Researcher: The target is deoxyuridine 5'-triphosphate nucleotidohydrolase from Rhizobium etli, and the binder is a 74-residue minibinder.

Target sequence: MTIHHDTPPTLNLIRLANGEGLDLPAYESKGAAGMDLRAAVDGDAPLTLAPGERALLPTGFIFEIPEGFEGQVRPRSGLAFKHGITCLNSPGTVDSDYRGEVKVLLANLGEEAFVIERGMRIAQMVIAPVTQARVTEIAAASETARGAGGFGSTGV

Starting binder: GRPWTARALLLIQAMVNILREFGVRARAEQLPSGEVVVTLHEADVDDEVRELLRRMLNLLRRNGYTNIRAEFEN

The predicted pose of the binder on its target:
């Protein structure tokens, strides 16, 4: 029997020492899919991310994600569309049994250096139900209209 | 315009992926001419999506990449 979650799950956060003084992640609006993650870099040591560079940023929190859910770290549209800053591993899955600090792998795909300061919103966290599939092996795939048109047909 | 670099093409794909996360059916293709075309399904485009698309094109063009356009499909 599958048990459905009729109420939103509880997300427990543990503040780490480097997260002292940062606001808790929160949804900005009633309809927001994600909550903002803030950079927990030292206030005296902003990080400059040069074009083509990547960096793993601390967020100052452990997320105790409830069983049956995952955390998905996703880019903020503002950083991506204004500055070319994205999450390199997006969506970054945070499993429900992970008890380390949530970190964000940012990449600068733009042409200008970008400075990350303490408390800056650098990504968003989406809490989503997770489904574990039963994996089987077969000899040939079923026919589809798309066929073998891999890479999502984007052609990049 | 400036020739496409691998990093610029990756940036386009990353921004298209973000549009898809917003529920927008979107893709990017590079034509044989070298032009990049970003295609969005018209039904999924509201004012916010139009603003994101405008910002995307402005960022690329500011960086010298002018051989790109957007189009909408039914």
């Amino acid at each position: 029997m599958t048990i459905h979650h009729d109420t939103p799950p509880t997300l427990n956060l543990i503040r780490l020492a480097n997260g002292e003084g940062l606001d808790l992640p929160a949804y900005e609006s009633k309809g927001a899919a994600g909550m903002d993650l803030r950079a927990a870099v030292d206030g005296d040591a902003p990080l400059t991310l040069a074009p083509g560079e990547r960096a793993l940023l601390p967020t100052g929190f452990i997320f105790e994600i409830p069983e049956g859910f995952e955390g998905q770290v996703r880019p903020r549209s503002g950083l991506a569309f204004k500055h070319g800053i994205t999450c390199l591993n997006s969506p970054g899955t945070v499993d429900s049994d992970y008890r380390g600090e949530v970190k964000v792998l940012l990449a600068n795909l733009g042409e200008e250096a970008f400075v990350i300061e303490r408390g800056m919103r650098i990504a968003q966290m989406v809490i989503a139900p997770v489904t574990q599939a039963r994996v089987t092996e077969i000899a040939a795939a079923s026919e589809t209209a798309r066929g073998a048109g891999g890479f999502g047909s984007t052609g990049v | 315009g400036r020739p496409w670099t691998a990093r610029a093409l990756l940036l386009i794909q990353a921004m298209v992926n973000i549009l898809r996360e917003f529920g927008v059916r979107a893709r990017a293709e590079q034509l044989p001419s070298g032009e990049v075309v970003v295609t969005l399904h018209e039904a999924d485009v509201d004012d916010e999506v139009r603003e994101l698309l405008r910002r995307m094109l402005n960022l690329l063009r500011r960086n010298g990449y002018t051989n790109i356009r957007a189009e909408f499909e039914n």

What is the site like?

Modeller: A target helix presents Ser77, Phe81 and Lys82, with Thr86 on a nearby strand and Leu109, Gly110 and Glu111 in a loop. All structures and outcomes here are computed, and none rests on a binding measurement.

The binder's first helix brings Met15, Ile18 and Leu19 against target Phe81, and its second adds Leu52 and Met56. Binder Arg2, Arg7 and Tyr65 make polar contacts with target Glu111. Each candidate is built on and compared with the reference, the best design so far.

Researcher: How does a candidate with M15Q, E21Q and N63H fare?

Modeller: Predicted binding is much weaker. In the reference, binder Met15 rests on target Phe81, Glu21 grazes target Arg74, Pro75 and Ser90, and Asn63 meets target Glu111. The candidate cannot be placed reliably, so no new contacts explain the loss.

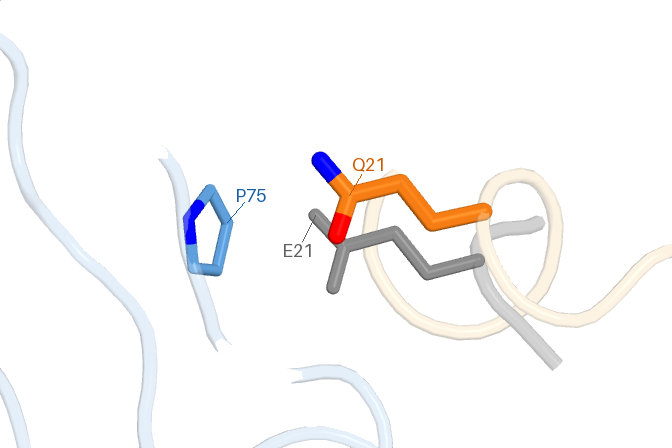
E21Q and target Pro75, with the old binder overlaid on the new pose, the old side chain gray, the new orange and the target blue. Throughout, dashed lines are the polar contacts of just the one model drawn; the text goes by what most predictions agree on, which may be fewer bonds.

Researcher: What about Q13V, E21D and A28L?

Modeller: Predicted binding is essentially unchanged, and the reference stays. The shorter Asp21 forms a salt bridge with target Arg74, while binder positions 13 and 28 make no lasting contact. Losses elsewhere, including binder Phe22 against target Ser77, may offset the bridge.

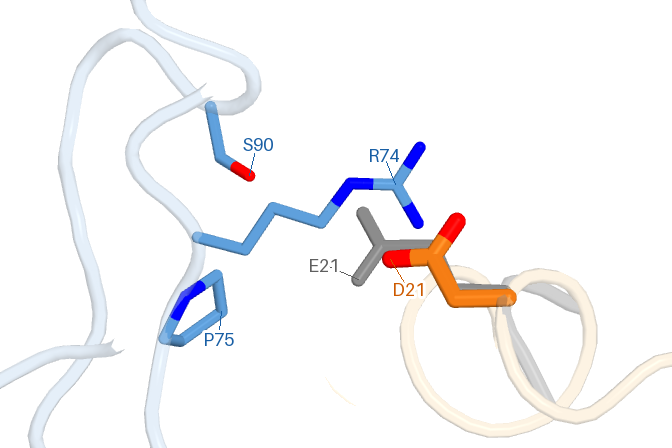
E21D with target Arg74, Pro75 and Ser90.

Researcher: And R7L, L59A and N63R?

Modeller: The calculation strongly disfavors them. Binder Arg7 normally lies against target Pro51, Gly52 and Leu109, hydrogen-bonds to the Gly110 backbone and pairs with Glu111. Leucine cannot make those polar bonds, and Ala59 offers target Lys82 less surface. Either could matter, but the new pose is uncertain.

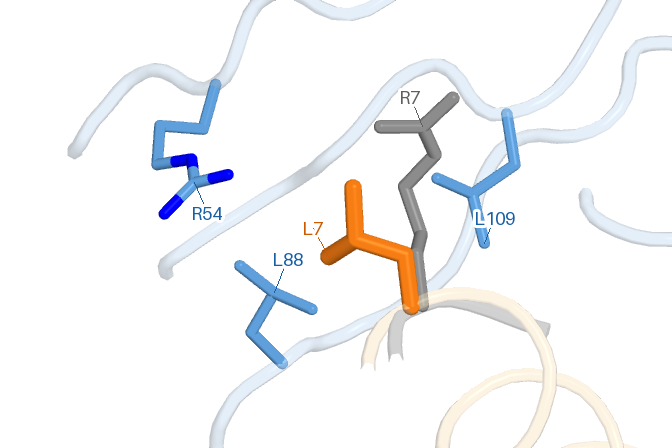
R7L with target Arg54, Leu88 and Leu109, the old binder overlaid on the new pose.

Researcher: What happens with R2N, L9Q and N63K?

Modeller: Predicted binding is greatly reduced, with no dependable pose. R2N removes a loop charge that pairs with target Glu111, N63K alters another neighbor of that glutamate, and binder Leu9 has no steady contact to lose. The missing salt bridge is one possible cause.

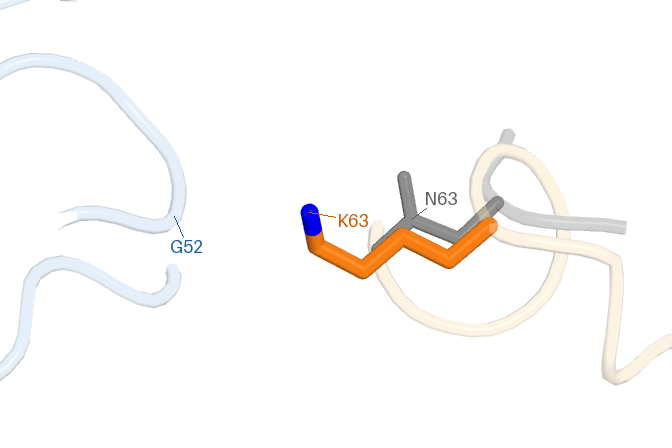
N63K with target Gly52, the old binder superimposed on the new pose.

Researcher: How do R55L and N63H compare?

Modeller: Predicted binding is improved, making this the reference. On the second helix, Leu55 keeps arginine's contact with target Lys82 and adds Phe81, plausibly helping by putting a nonpolar group where like charges were adjacent. His63 retains target Glu111, hydrogen-bonds to its backbone and reaches Gly110. Binder Arg62 also gains a salt bridge with target Glu112. Neither edit can be credited alone.

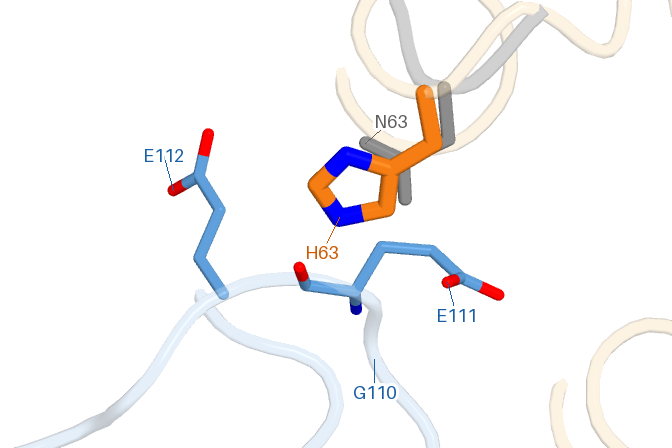
N63H with target Gly110, Glu111 and Glu112.

Researcher: From there, what do M15Q, E21Q and E48R do?

Modeller: The set is computed to be favorable and carries forward. Gln15 still lies on target Phe81 and adds a hydrogen bond to the Ala80 backbone. Gln21 turns a glancing contact into a hydrogen bond with target Ser90, while binder position 48 has no steady partner before or after. The two glutamines also appear in the first candidate, so their effect seems to depend on context.

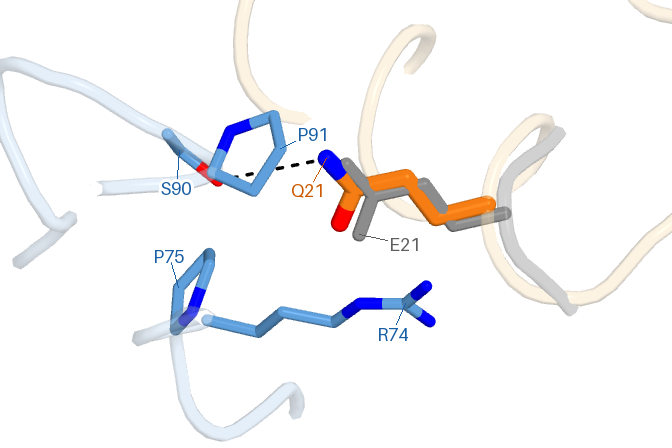
E21Q with target Arg74, Pro75, Ser90 and Pro91.

Researcher: What about L10M with L59Q?

Modeller: Predicted binding stays about level, so neither is kept. Met10 settles more fully on target Leu109. Gln59 hydrogen-bonds to the backbone of target Lys82 but gives up leucine's contact with His83. Binder Gln21 switches from target Ser90 to Arg74, and binder Leu55 leaves target Phe81. The gains and losses may cancel.

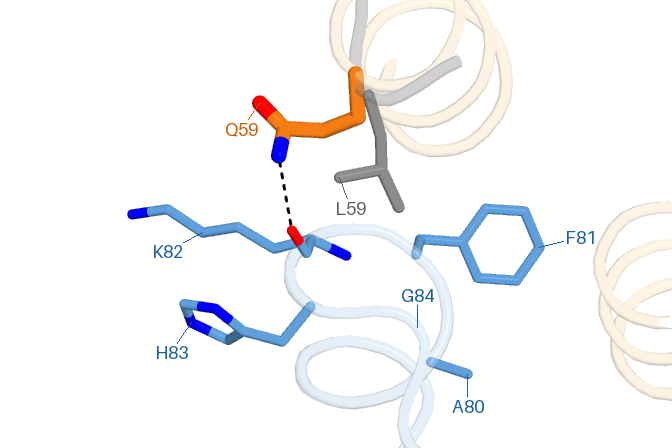
L59Q with target Ala80 through Gly84.

Researcher: And L10M with Q15Y and L59H?

Modeller: This is computed to be highly unfavorable. Met10 again meets target Leu109, and Tyr15 preserves the contacts with target Ala80 and Phe81. His59 bonds to the target Lys82 backbone but loses the packing against Lys82 and His83, which may be costly. Binder Leu9 and Gln13 also pick up target Val156. These changes do not clearly explain so large a drop.

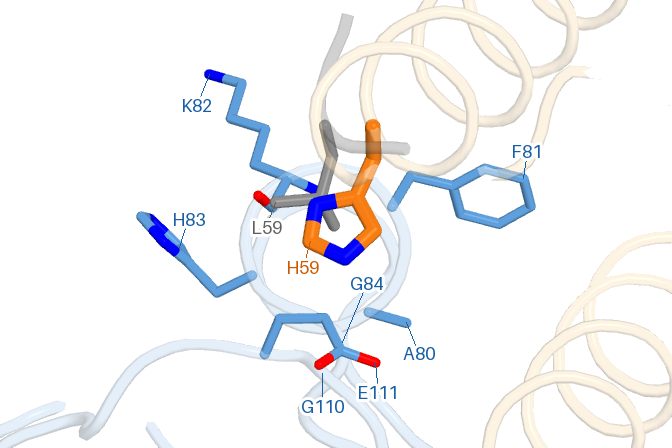
L59H with target Ala80 through Gly84, Gly110 and Glu111.

Researcher: What comes of Q15W, L59I and Y65K?

Modeller: Much weaker predicted binding, without a trustworthy pose. The edits replace binder Gln15, bonded to target Ala80, Leu59, resting on target Lys82 and His83, and Tyr65, bonded to target Glu111. Tryptophan's bulk, isoleucine's branching or the loss of tyrosine could each contribute.

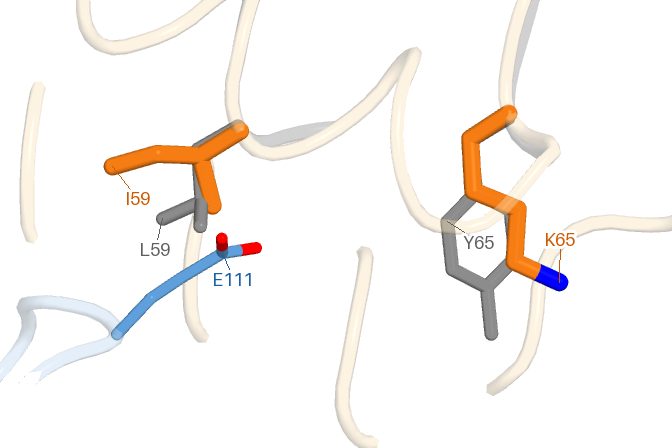
L59I and Y65K with target Glu111, the old binder overlaid on the new pose.

Researcher: How about T66D and N74S?

Modeller: The calculation shows no real preference, and the reference stands. Neither binder loop position engages the target before or after, which probably explains the tolerance.

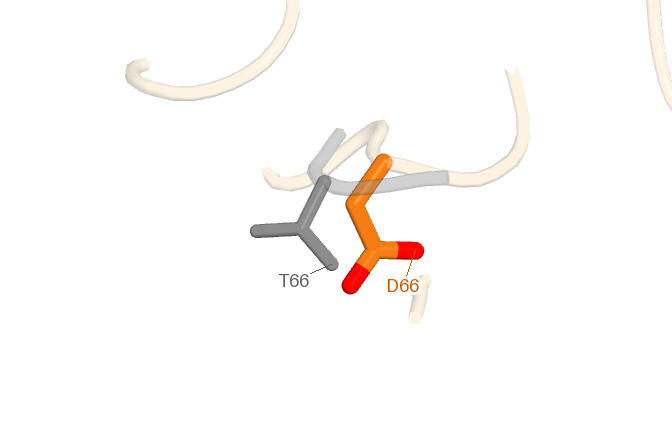
T66D, with no target residue near enough to draw.

Researcher: What do Q15M, F22A and R62K give?

Modeller: Predicted binding is stronger, and this candidate becomes the reference. Restored Met15 stays on target Phe81 without the bond to Ala80. Ala22 gives up phenylalanine's contact with target Ser77, and Lys62 preserves the salt bridge to target Glu112. In this design, binder Ile18, Arg48 and Leu52 all reach target Ser77. Methionine may suit the aromatic ring better than an amide does, but its effect is not isolated.

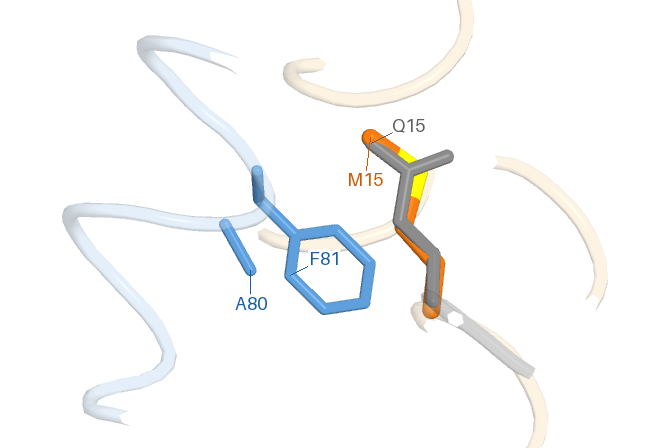
Q15M with target Ala80 and Phe81.

Researcher: And R7L, R48E and L59A?

Modeller: Predicted binding is sharply reduced. The binder's placement is unresolved, but in the reference Arg7 grips the target loop at Leu109 to Glu111, Arg48 hydrogen-bonds to target Ser77, and Leu59 covers target Lys82 and His83. R7L and L59A again coincide with a large loss, suggesting that at least one removes something important.

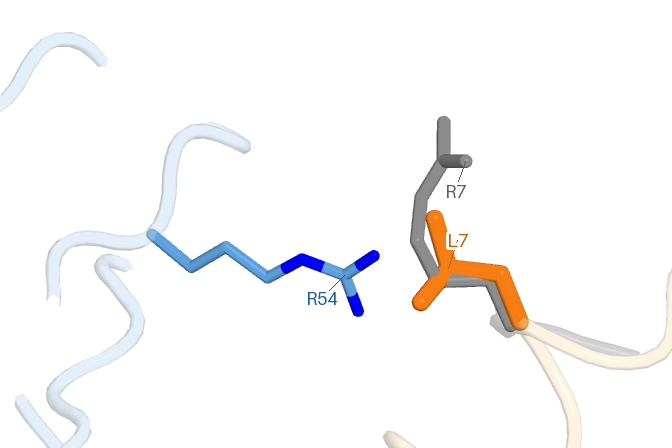
R7L with target Arg54, the old binder superimposed on the new pose.

Researcher: How do L52M, L55I and L59N fare?

Modeller: They are disfavored by the calculation. Met52 keeps target Phe81 but loses Ser77, Ile55 keeps target Phe81 and Lys82, and Asn59 keeps target Lys82 but loses His83. Binder His63 gains a hydrogen bond to target Glu112, while binder Ala14 leaves target Thr86. Thinner packing may outweigh the added bond.

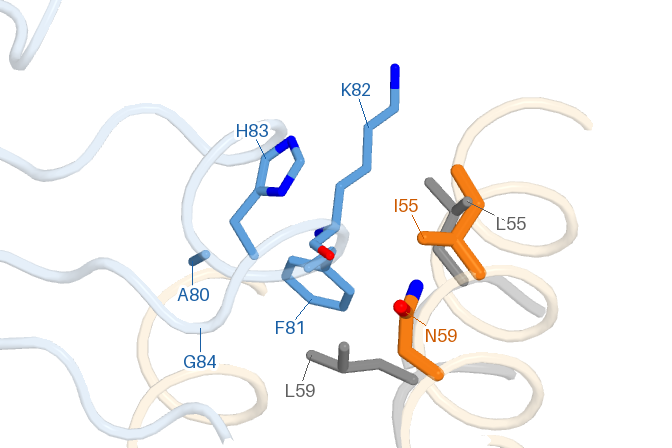
L59N and L55I with target Ala80 through Gly84.

Researcher: What about A14N, I18L and L55Y?

Modeller: Predicted binding is far weaker, and no reliable arrangement emerges. In the reference, binder Ala14 sits on target Thr86, Ile18 spans target Pro75, Ser77 and Phe81, and Leu55 meets target Phe81 and Lys82. Larger or differently branched side chains may spoil that fit.

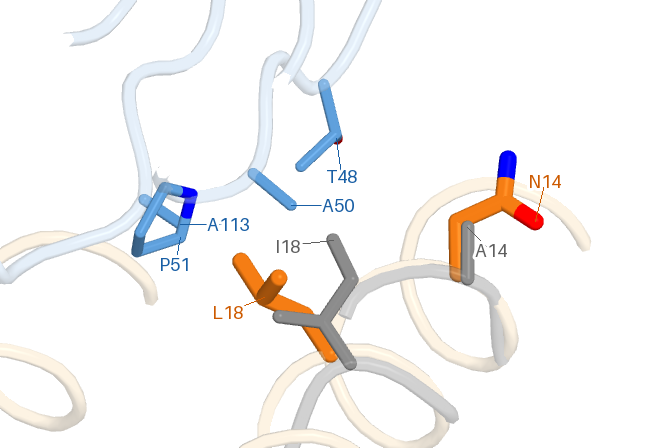
I18L and A14N with target Thr48, Ala50, Pro51 and Ala113, the old binder overlaid on the new pose.

Researcher: And R2N with Q21Y?

Modeller: The pair is strongly disfavored by the calculation. Asn2 cannot reproduce arginine's salt bridge to target Glu111, and Tyr21 puts a large ring where glutamine only brushes target Arg74, Pro75, Ser90 and Pro91. Both candidates containing R2N lack a credible pose, which points toward binder Arg2 without isolating it.

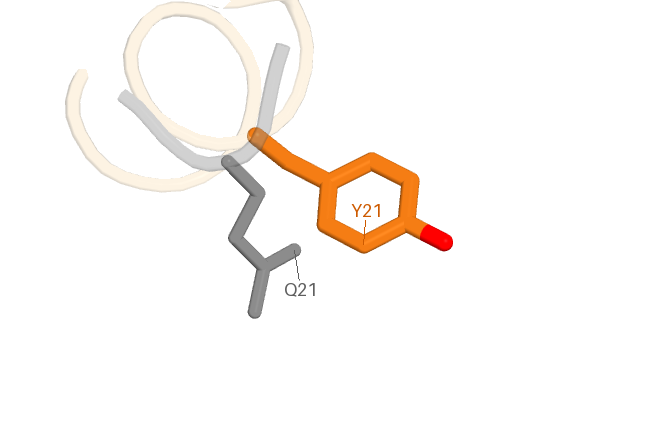
Q21Y, with the old binder overlaid on the new pose and no target residue within drawing range.

Researcher: What happens with M15Q, A26V and S33D?

Modeller: Predicted binding is reduced. Gln15 keeps target Phe81 and regains the Ala80 backbone bond, while binder positions 26 and 33 remain without steady contacts. Binder Ile18 loses target Ser77, and binder Leu9 and Ala28 pick up target Val156. The amide's bond may not repay the cost of shedding water, though the other edits could act indirectly.

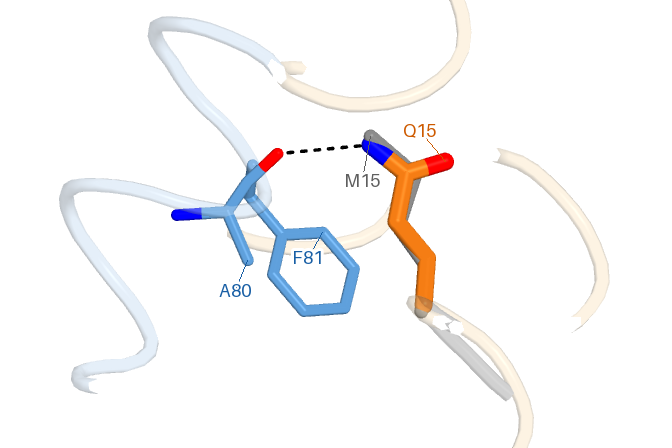
M15Q with target Ala80 and Phe81.

Researcher: How do A14N and Y65Q compare?

Modeller: They are computed to be very unfavorable. Asn14 keeps alanine's contact with target Thr86, adds a hydrogen bond to it and reaches Leu109, but Gln65 loses tyrosine's bond to target Glu111. Binder Arg2 also loses its bridge to that glutamate, and binder Ile18 and Leu55 part from target Ser77 and Lys82, respectively. A looser hold on Glu111 is a plausible cause, as is crowding at position 14.

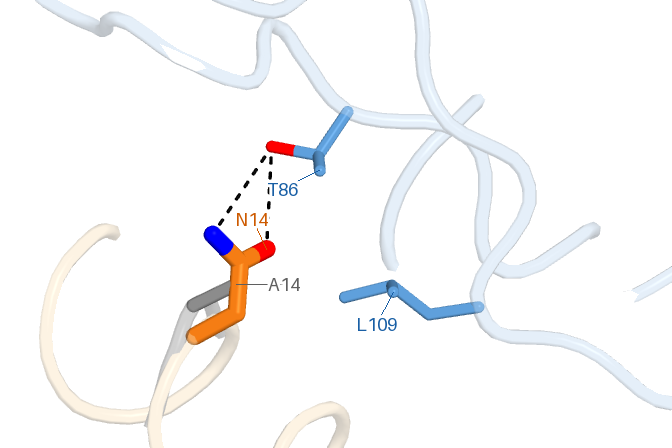
A14N with target Thr86 and Leu109.

Researcher: Which design is best overall?

Modeller: The reference carrying E21Q, F22A, E48R, R55L, R62K and N63H, with Met15 restored. Its predicted binding is far stronger than the starting binder's, and its interface is modelled with confidence.

Final binder: GRPWTARALLLIQAMVNILRQAGVRARAEQLPSGEVVVTLHEADVDDRVRELLRLMLNLLRKHGYTNIRAEFEN

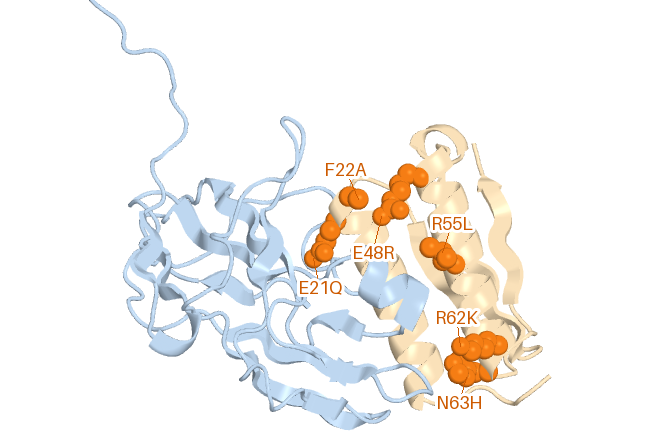
The whole final complex, with the target pale blue, the binder pale orange and side chains that differ from the start as orange spheres.

Researcher: What does this target want from a binder?

Modeller: The predictions favor a nonpolar cradle around target Phe81, formed by binder Met15, Ile18, Leu19, Leu52, Leu55 and Met56. Beside it, they favor binder Leu59 against target Lys82 and His83, Leu11 against target Gly84 and Leu109, and a small Ala14 against target Thr86.

At the target's acidic Glu111 and Glu112, they favor positive charges and hydrogen-bond donors: binder Arg2, Arg7, Lys62, His63 and Tyr65. Binder Arg48 supplies another donor for target Ser77.

Because the edits come in groups, advice on single positions is an inference. The calculation disfavors candidates that strip away partners of target Glu111, put bulky aromatics at binder positions 15, 21 or 55, or shrink Leu59 to alanine. It also gives no reason to add a hydrogen bond at the expense of existing packing.